# Mutating a minibinder against AP complex subunit sigma

The target is AP complex subunit sigma from Neognathae.

Target sequence: MRFMLLFSRQGKLRLQKWYLATADKDKKKMVRELMQVVLARKPKMCSFLEWRDLKVVYKRYASLYFCCAIEGQDNELITLELIHRYVELLDKYFGSGLGQPEVNPKPP

Starting minibinder: MSEEEKKKIKKKLKPMADLFDILLKNKSDIDNSELIKEIQKLLKKLGKPFFPALEGDEDIVVTVDSN

Predicted starting complex, target first:
């Protein structure tokens, strides 16, 4: 994984976690560009996209986007599951109202 | 928003990054009881985050490097 972002639907960055040493100038350019690409996508488009030499996995929960940039050898489905679990824990412990964007009532 | 309120929100964002790192580090070992204990400790420190404040126009961001 190269980095993880948390940003609002209005394009306000809230959290960036970097796993690879990256110059601050490059961080700013990459974050700005990636947020623009993700925010331009239609709501029904899939959670995966290719961007530069990276794979990007993202999901929107309420007003926030959870976005991960991973390398070619990394698994997109595992990364998406990771985002789901992260949001589940946040929602469970804070009552945040993030929910799952695809939530349907489960049968008993 | 006051500088004190911004500082409080920033203090909550750092543990959110730490939570994600715990999950990432242990993605192949979901039944680890030590992992669950560390998650519970982190969430107890975090308290209620200000997600509505994260929807606003305030310039609030936390950068975390692991390297």

All structures here are models, and the effects on binding are computed estimates that no experiment has tested.

## D21->G and D65->S

Binder D21 forms a salt bridge with target K17 and a hydrogen bond to Y19, while binder D65 pairs with target K27. The calculation disfavors this variant. G21 only grazes Y19, and S65 keeps a hydrogen bond to target K27. Losing the charge pairs probably hurts, as may placing flexible glycine in a helix.

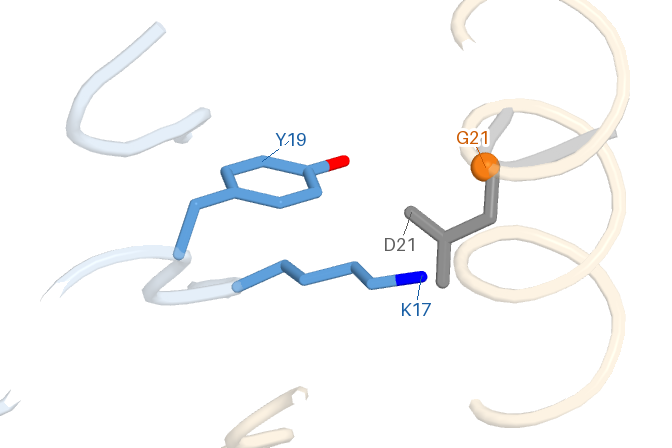
D21->G beside target K17 and Y19, with the old side chain gray, the new one orange and target residues blue. Throughout, dashed lines are the polar contacts of just the one model drawn; some don't hold up in repeat predictions, and the text doesn't count them.

## I22->L

Binder I22, in the first helix, has no lasting contact with the target. Predicted affinity increases, and this variant becomes the current lead. L22 makes no lasting contact either, so the interface does not explain the gain. Leucine's greater helix propensity may help.

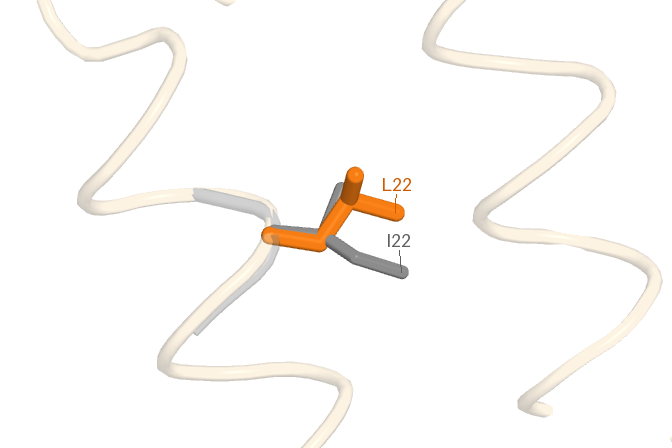
I22->L, with no target residue near enough to draw.

## L46->N and P52->H

Binder L46 rests against target F94 from the second helix, whereas P52 has no regular partner. The pair is predicted to be deleterious. Neither new residue holds a contact, though binder L19 picks up target L89 and L90. Polar asparagine is probably a poor replacement for leucine beside an aromatic ring.

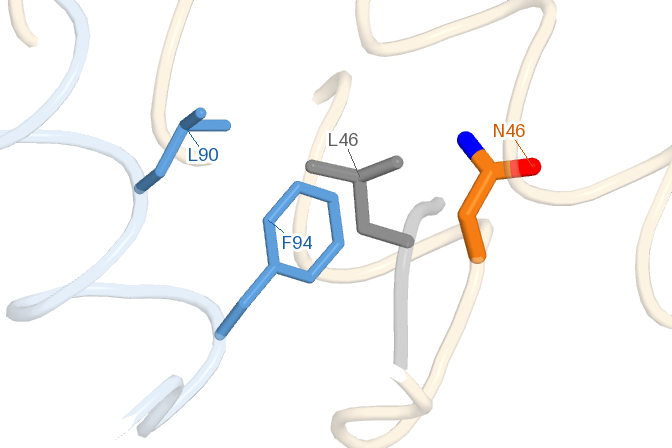
L46->N near target L90 and F94.

## F20->Y and I60->V

Binder F20 sits among target M1, M4, C68, L82 and Y86, and the backbone of loop residue I60 hydrogen-bonds to target R14. This variant comes out behind in the prediction. Y20 loses L82, and V60 merely brushes target L13 and R14. A hydroxyl may fit badly in the largely nonpolar pocket, but either mutation could be responsible.

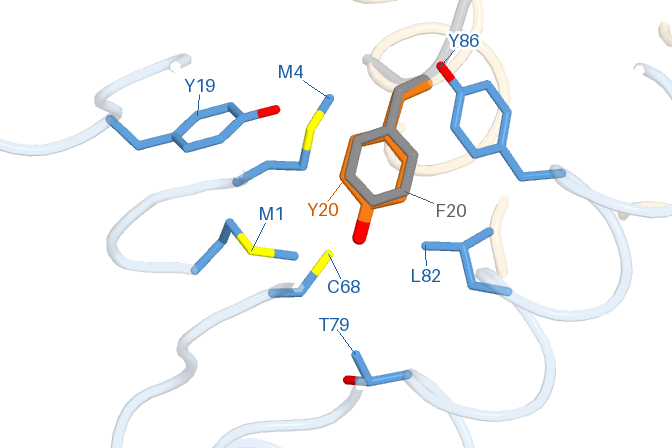
F20->Y among target M1, M4, Y19, C68, T79, L82 and Y86.

## L24->K and K48->P

Binder L24 lies against target M1, Y19 and L82, while K48, in a loop, skims target Y93 and F94. The variant is superior by the score and takes over as the current lead. K24 keeps the same partners, P48 grazes F94, and binder K27 now reaches target I78. Lysine's carbon chain can plausibly stand in for leucine, and proline may stiffen the loop.

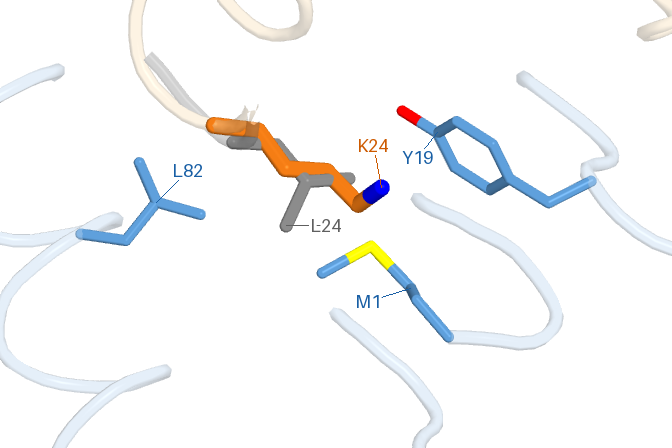
L24->K with target M1, Y19 and L82.

## G56->S and E58->D

Both of these binder loop residues hydrogen-bond to target R14 through their backbones. The change is predicted to be neutral, so the current lead stays. S56 and D58 retain those bonds, as might be expected of interactions that need no particular side chain.

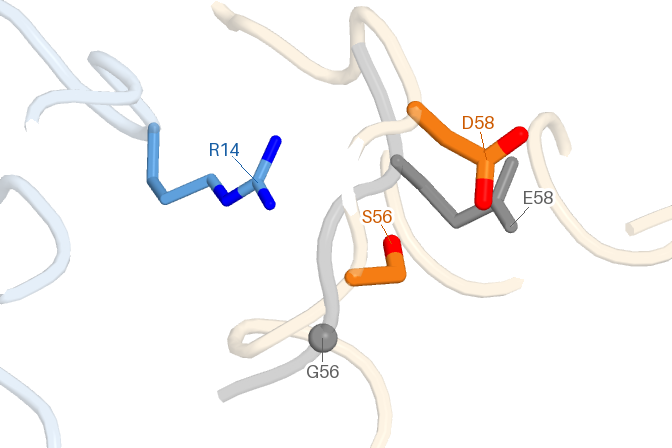
G56->S and E58->D around target R14.

## I60->Y

In the current lead, binder I60 makes only glancing contact with target L13 and R14. Predicted affinity decreases with tyrosine. Y60 does settle against R14, so the contacts offer no clear explanation. Isoleucine's shape may simply support this loop better.

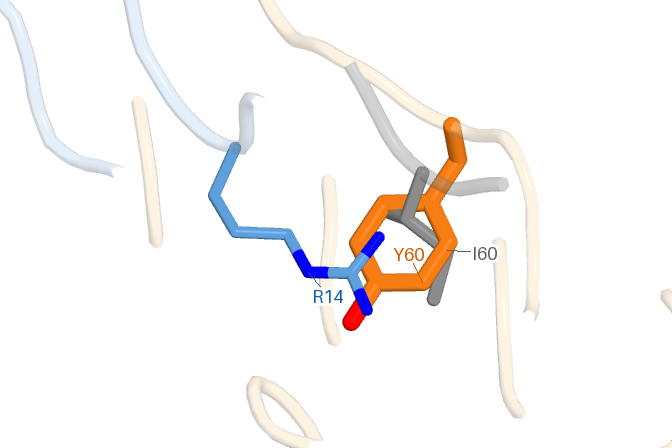
I60->Y next to target R14.

## V64->E and D65->M

Binder V64 belongs to a strand that pairs with the backbone of target Q16 and W18, and it touches K17. Binder D65 has its salt bridge to target K27. The result is inferior by the score. E64 preserves the pairing and the K17 contact, while M65 leans on target W18 and K27. Likely costs are the lost salt bridge and glutamate's weaker preference for strands.

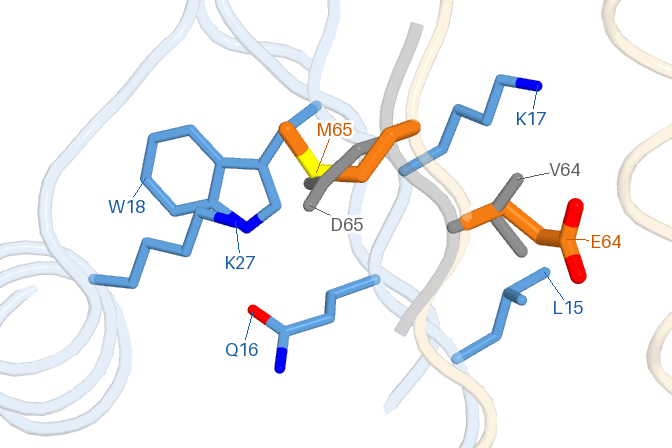
V64->E and D65->M along target L15, Q16, K17, W18 and K27.

## P48->A and L54->V

Binder P48 lightly touches target F94. Binder L54 contacts target R14 and L64, and also bonds to R14 through its backbone. The calculation strongly disfavors the pair. A48 still grazes F94, and V54 keeps R14 but no longer reaches target L64. Valine may be too short here, and alanine may also loosen the loop.

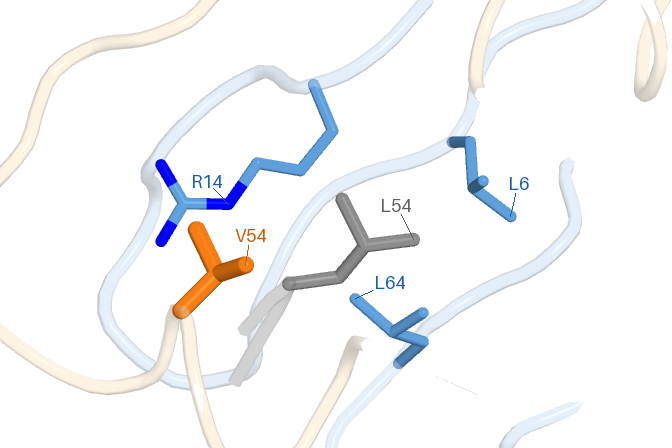
L54->V near target L6, R14 and L64.

## K27->L and V64->L

Binder K27 touches target I78 from a loop, and binder V64 meets target K17 from the paired strand. This variant comes out ahead in the prediction and is now the current lead. Binder L27 lies against target E81, L82 and R85, while binder L64 adds target L15 without disturbing the pairing. The backbone of binder G47 also gains a hydrogen bond to target Y93. Better nonpolar coverage at either mutated site could account for the gain.

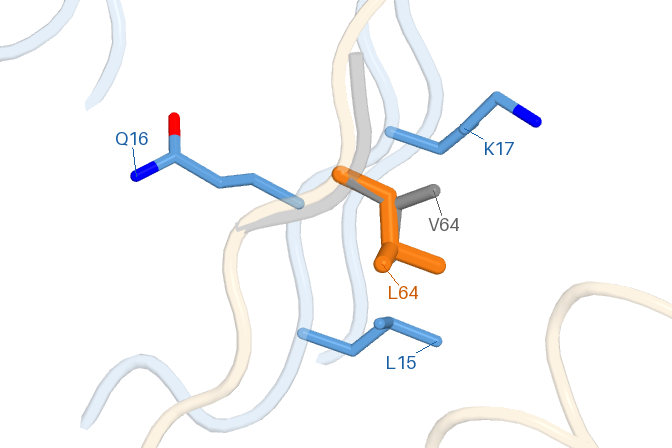
V64->L beside target L15, Q16 and K17.

## I30->L and D65->N

Binder I30 sits against target R85, and binder D65 is still paired with target K27. Together the mutations are predicted to be beneficial, and both enter the current lead. L30 keeps R85, and N65 hydrogen-bonds to target K27. The contacts do not account for the improvement, but they suggest that a salt bridge at position 65 is dispensable.

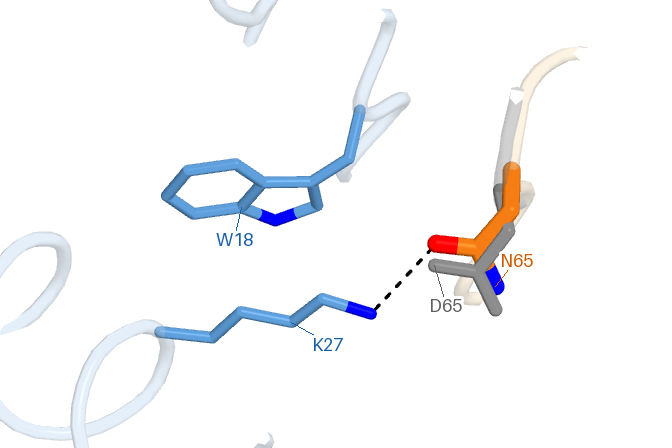
D65->N with target W18 and K27.

## V62->A and L64->V

Binder V62 and L64 both touch target L15 from the strand. Predicted affinity falls when they are shortened. The backbone pairing survives, but neither A62 nor V64 reaches L15. This suggests that the strand needs side-chain cover over that leucine as well as hydrogen bonds.

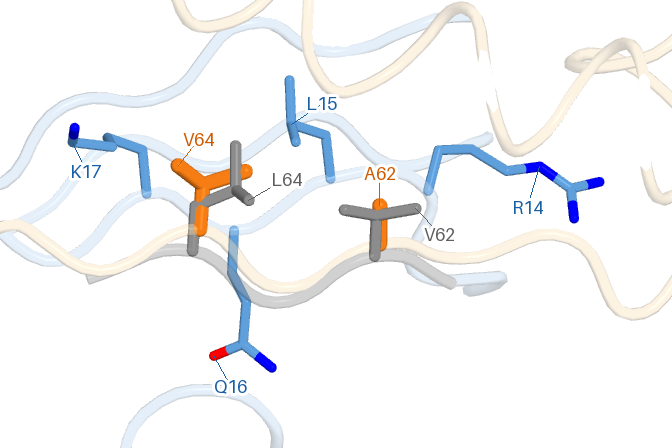
V62->A and L64->V along target R14, L15, Q16 and K17.

## K44->R and L64->F

Binder K44 only brushes target Y93, while binder L64 covers target L15 and K17. The variant is far inferior by the score. R44 and F64 keep the same partners, yet binder M16, A17 and P49 lose target L90, L15 and F94, respectively. The bulky ring may push the binder out of position, although the arginine's share is unknown.

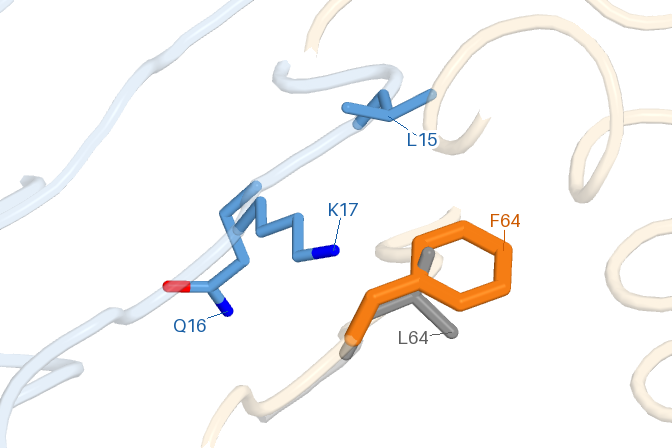
L64->F beside target L15, Q16 and K17.

## L43->F

Binder L43 rests on target Y93 and hydrogen-bonds to it through the backbone. The prediction is about level, leaving the current lead unchanged. F43 spreads across target L89, L90, Y93 and F94, but the hydrogen bond disappears, as does the contact between binder K24 and target Y19. The gains and losses may cancel.

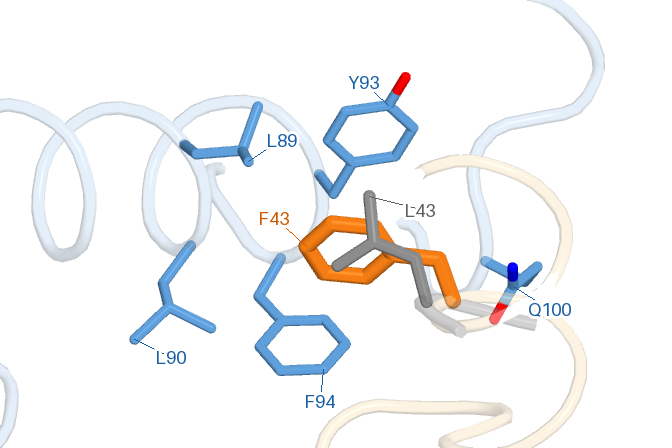
L43->F near target L89, L90, Y93, F94 and Q100.

## L46->F and E55->T

Binder L46 contacts target F94, and binder E55 touches and hydrogen-bonds to target S63. This combination is disfavored by the calculation. F46 still meets F94, but binder F50 no longer does, and T55 trades S63 for target L64. Crowding around F94 or the missing hydrogen bond could explain the drop.

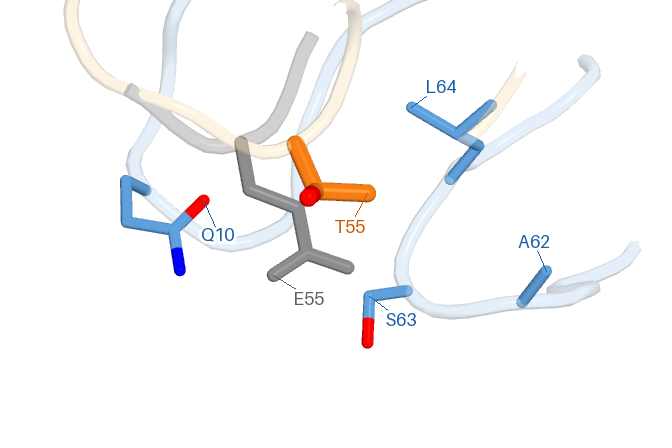
E55->T near target Q10, A62, S63 and L64.

## F50->A and G56->S

Binder F50 lies against target F94, and G56 makes its backbone bond to target R14. Predicted affinity decreases sharply. A50 has no lasting target contact, and binder L43 loses its bond to target Y93, while S56 keeps R14. Since serine was tolerated earlier alongside E58->D, removing the aromatic ring is the likelier cause.

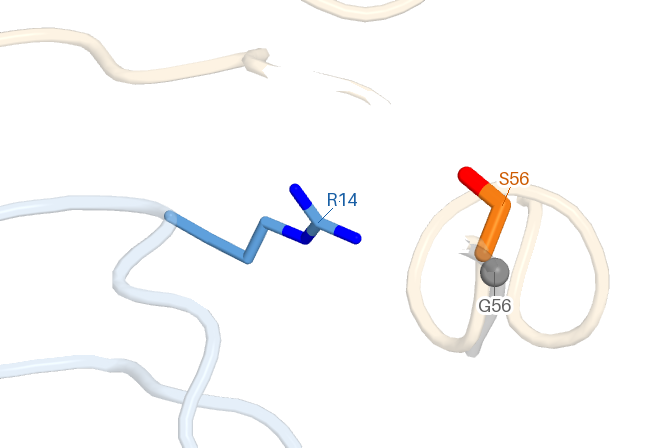
G56->S by target R14.

## F20->L and L54->F

Binder F20 occupies the pocket formed by target M1, M4, C68, L82 and Y86, while binder L54 contacts target R14 and L64. The variant falls far behind in the prediction. L20 loses M1 and C68. F54 keeps target L64 and the backbone bond to R14, but no longer nestles against that arginine. One site may be underfilled and the other crowded.

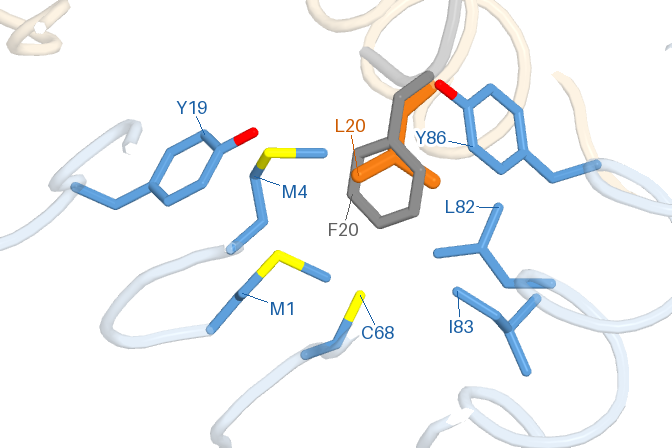
F20->L among target M1, M4, Y19, C68, L82, I83 and Y86.

## L43->I and I60->D

Binder L43 touches target Y93 and bonds to it through the backbone, and I60 has a backbone bond to target R14. These mutations are predicted to be strongly deleterious. Both bonds go, with I43 still touching Y93 and D60 only skimming R14, despite their opposite charges. Binder L64 also loses target L15. Aspartate may unsettle the loop leading into the strand, and beta-branched isoleucine may suit the helix less well.

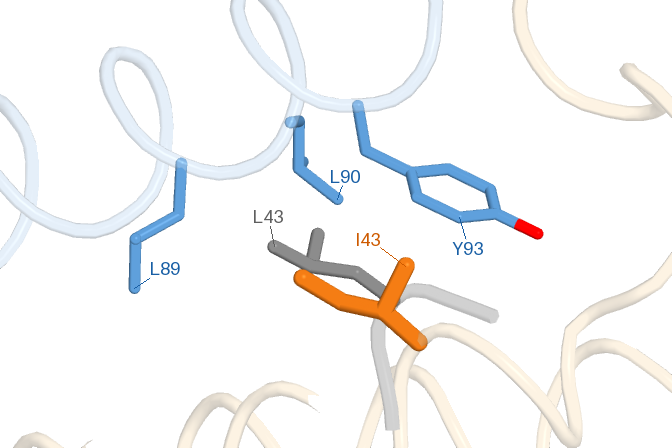
L43->I near target L89, L90 and Y93.

## G56->S

Binder G56, whose backbone bonds to target R14, now changes alone. The calculation finds essentially no difference, and the current lead stands. S56 keeps the bond, which points to F50->A as the source of the large loss when the two were combined.

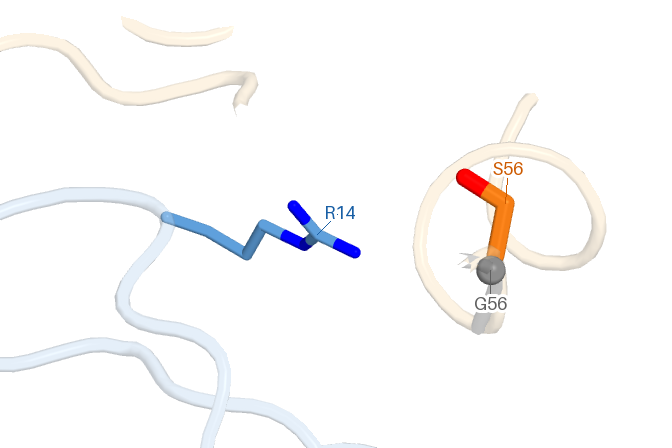
G56->S next to target R14.

## The resulting design

The best design carries I22->L, L24->K, K27->L, I30->L, K48->P, V64->L and D65->N. It is far superior to the start by the score, and its interface is predicted with confidence.

Final sequence: MSEEEKKKIKKKLKPMADLFDLLKKNLSDLDNSELIKEIQKLLKKLGPPFFPALEGDEDIVVTLNSN

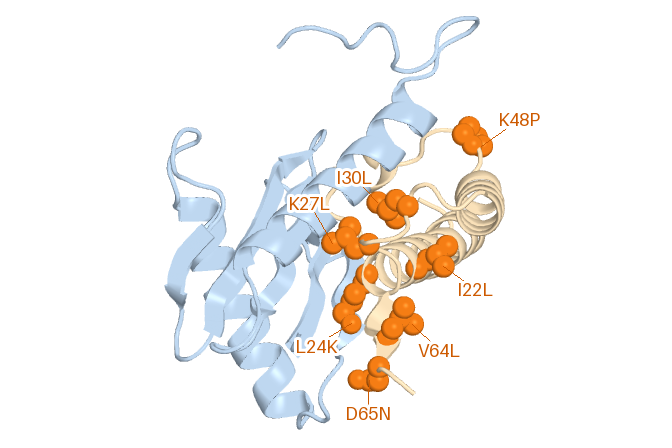
The final complex, with the target pale blue, the binder pale orange and the mutated side chains as orange spheres.

## What this target wants

The predictions favor nonpolar coverage of the target's helical face. Binder F20 fills the pocket around target M4, C68, L82 and Y86, with binder M16, L19, L23 and L27 covering the surface nearby. Binder L46, P49, F50 and F51 gather around target F94, and the ring of F50 has the clearest support. Position 43 accepts leucine or phenylalanine against target Y93.

They also favor a strand paired with target R14, Q16 and W18, with medium-sized aliphatic side chains at binder 62 and 64 covering target L15. The segment before it appears to prefer leucine at 54 and isoleucine at 60, while 56 and 58 tolerate conservative changes. The favored polar partners are binder D21 for target K17, binder E55 for target S63 and binder N65 for target K27.

The calculations argue against stripping the ring from F50 or putting tyrosine at 60. With less certainty, because the mutations came in pairs, they also discourage replacing F20, L46 or L54, shrinking V62, and placing a charged or aromatic side chain at binder 64.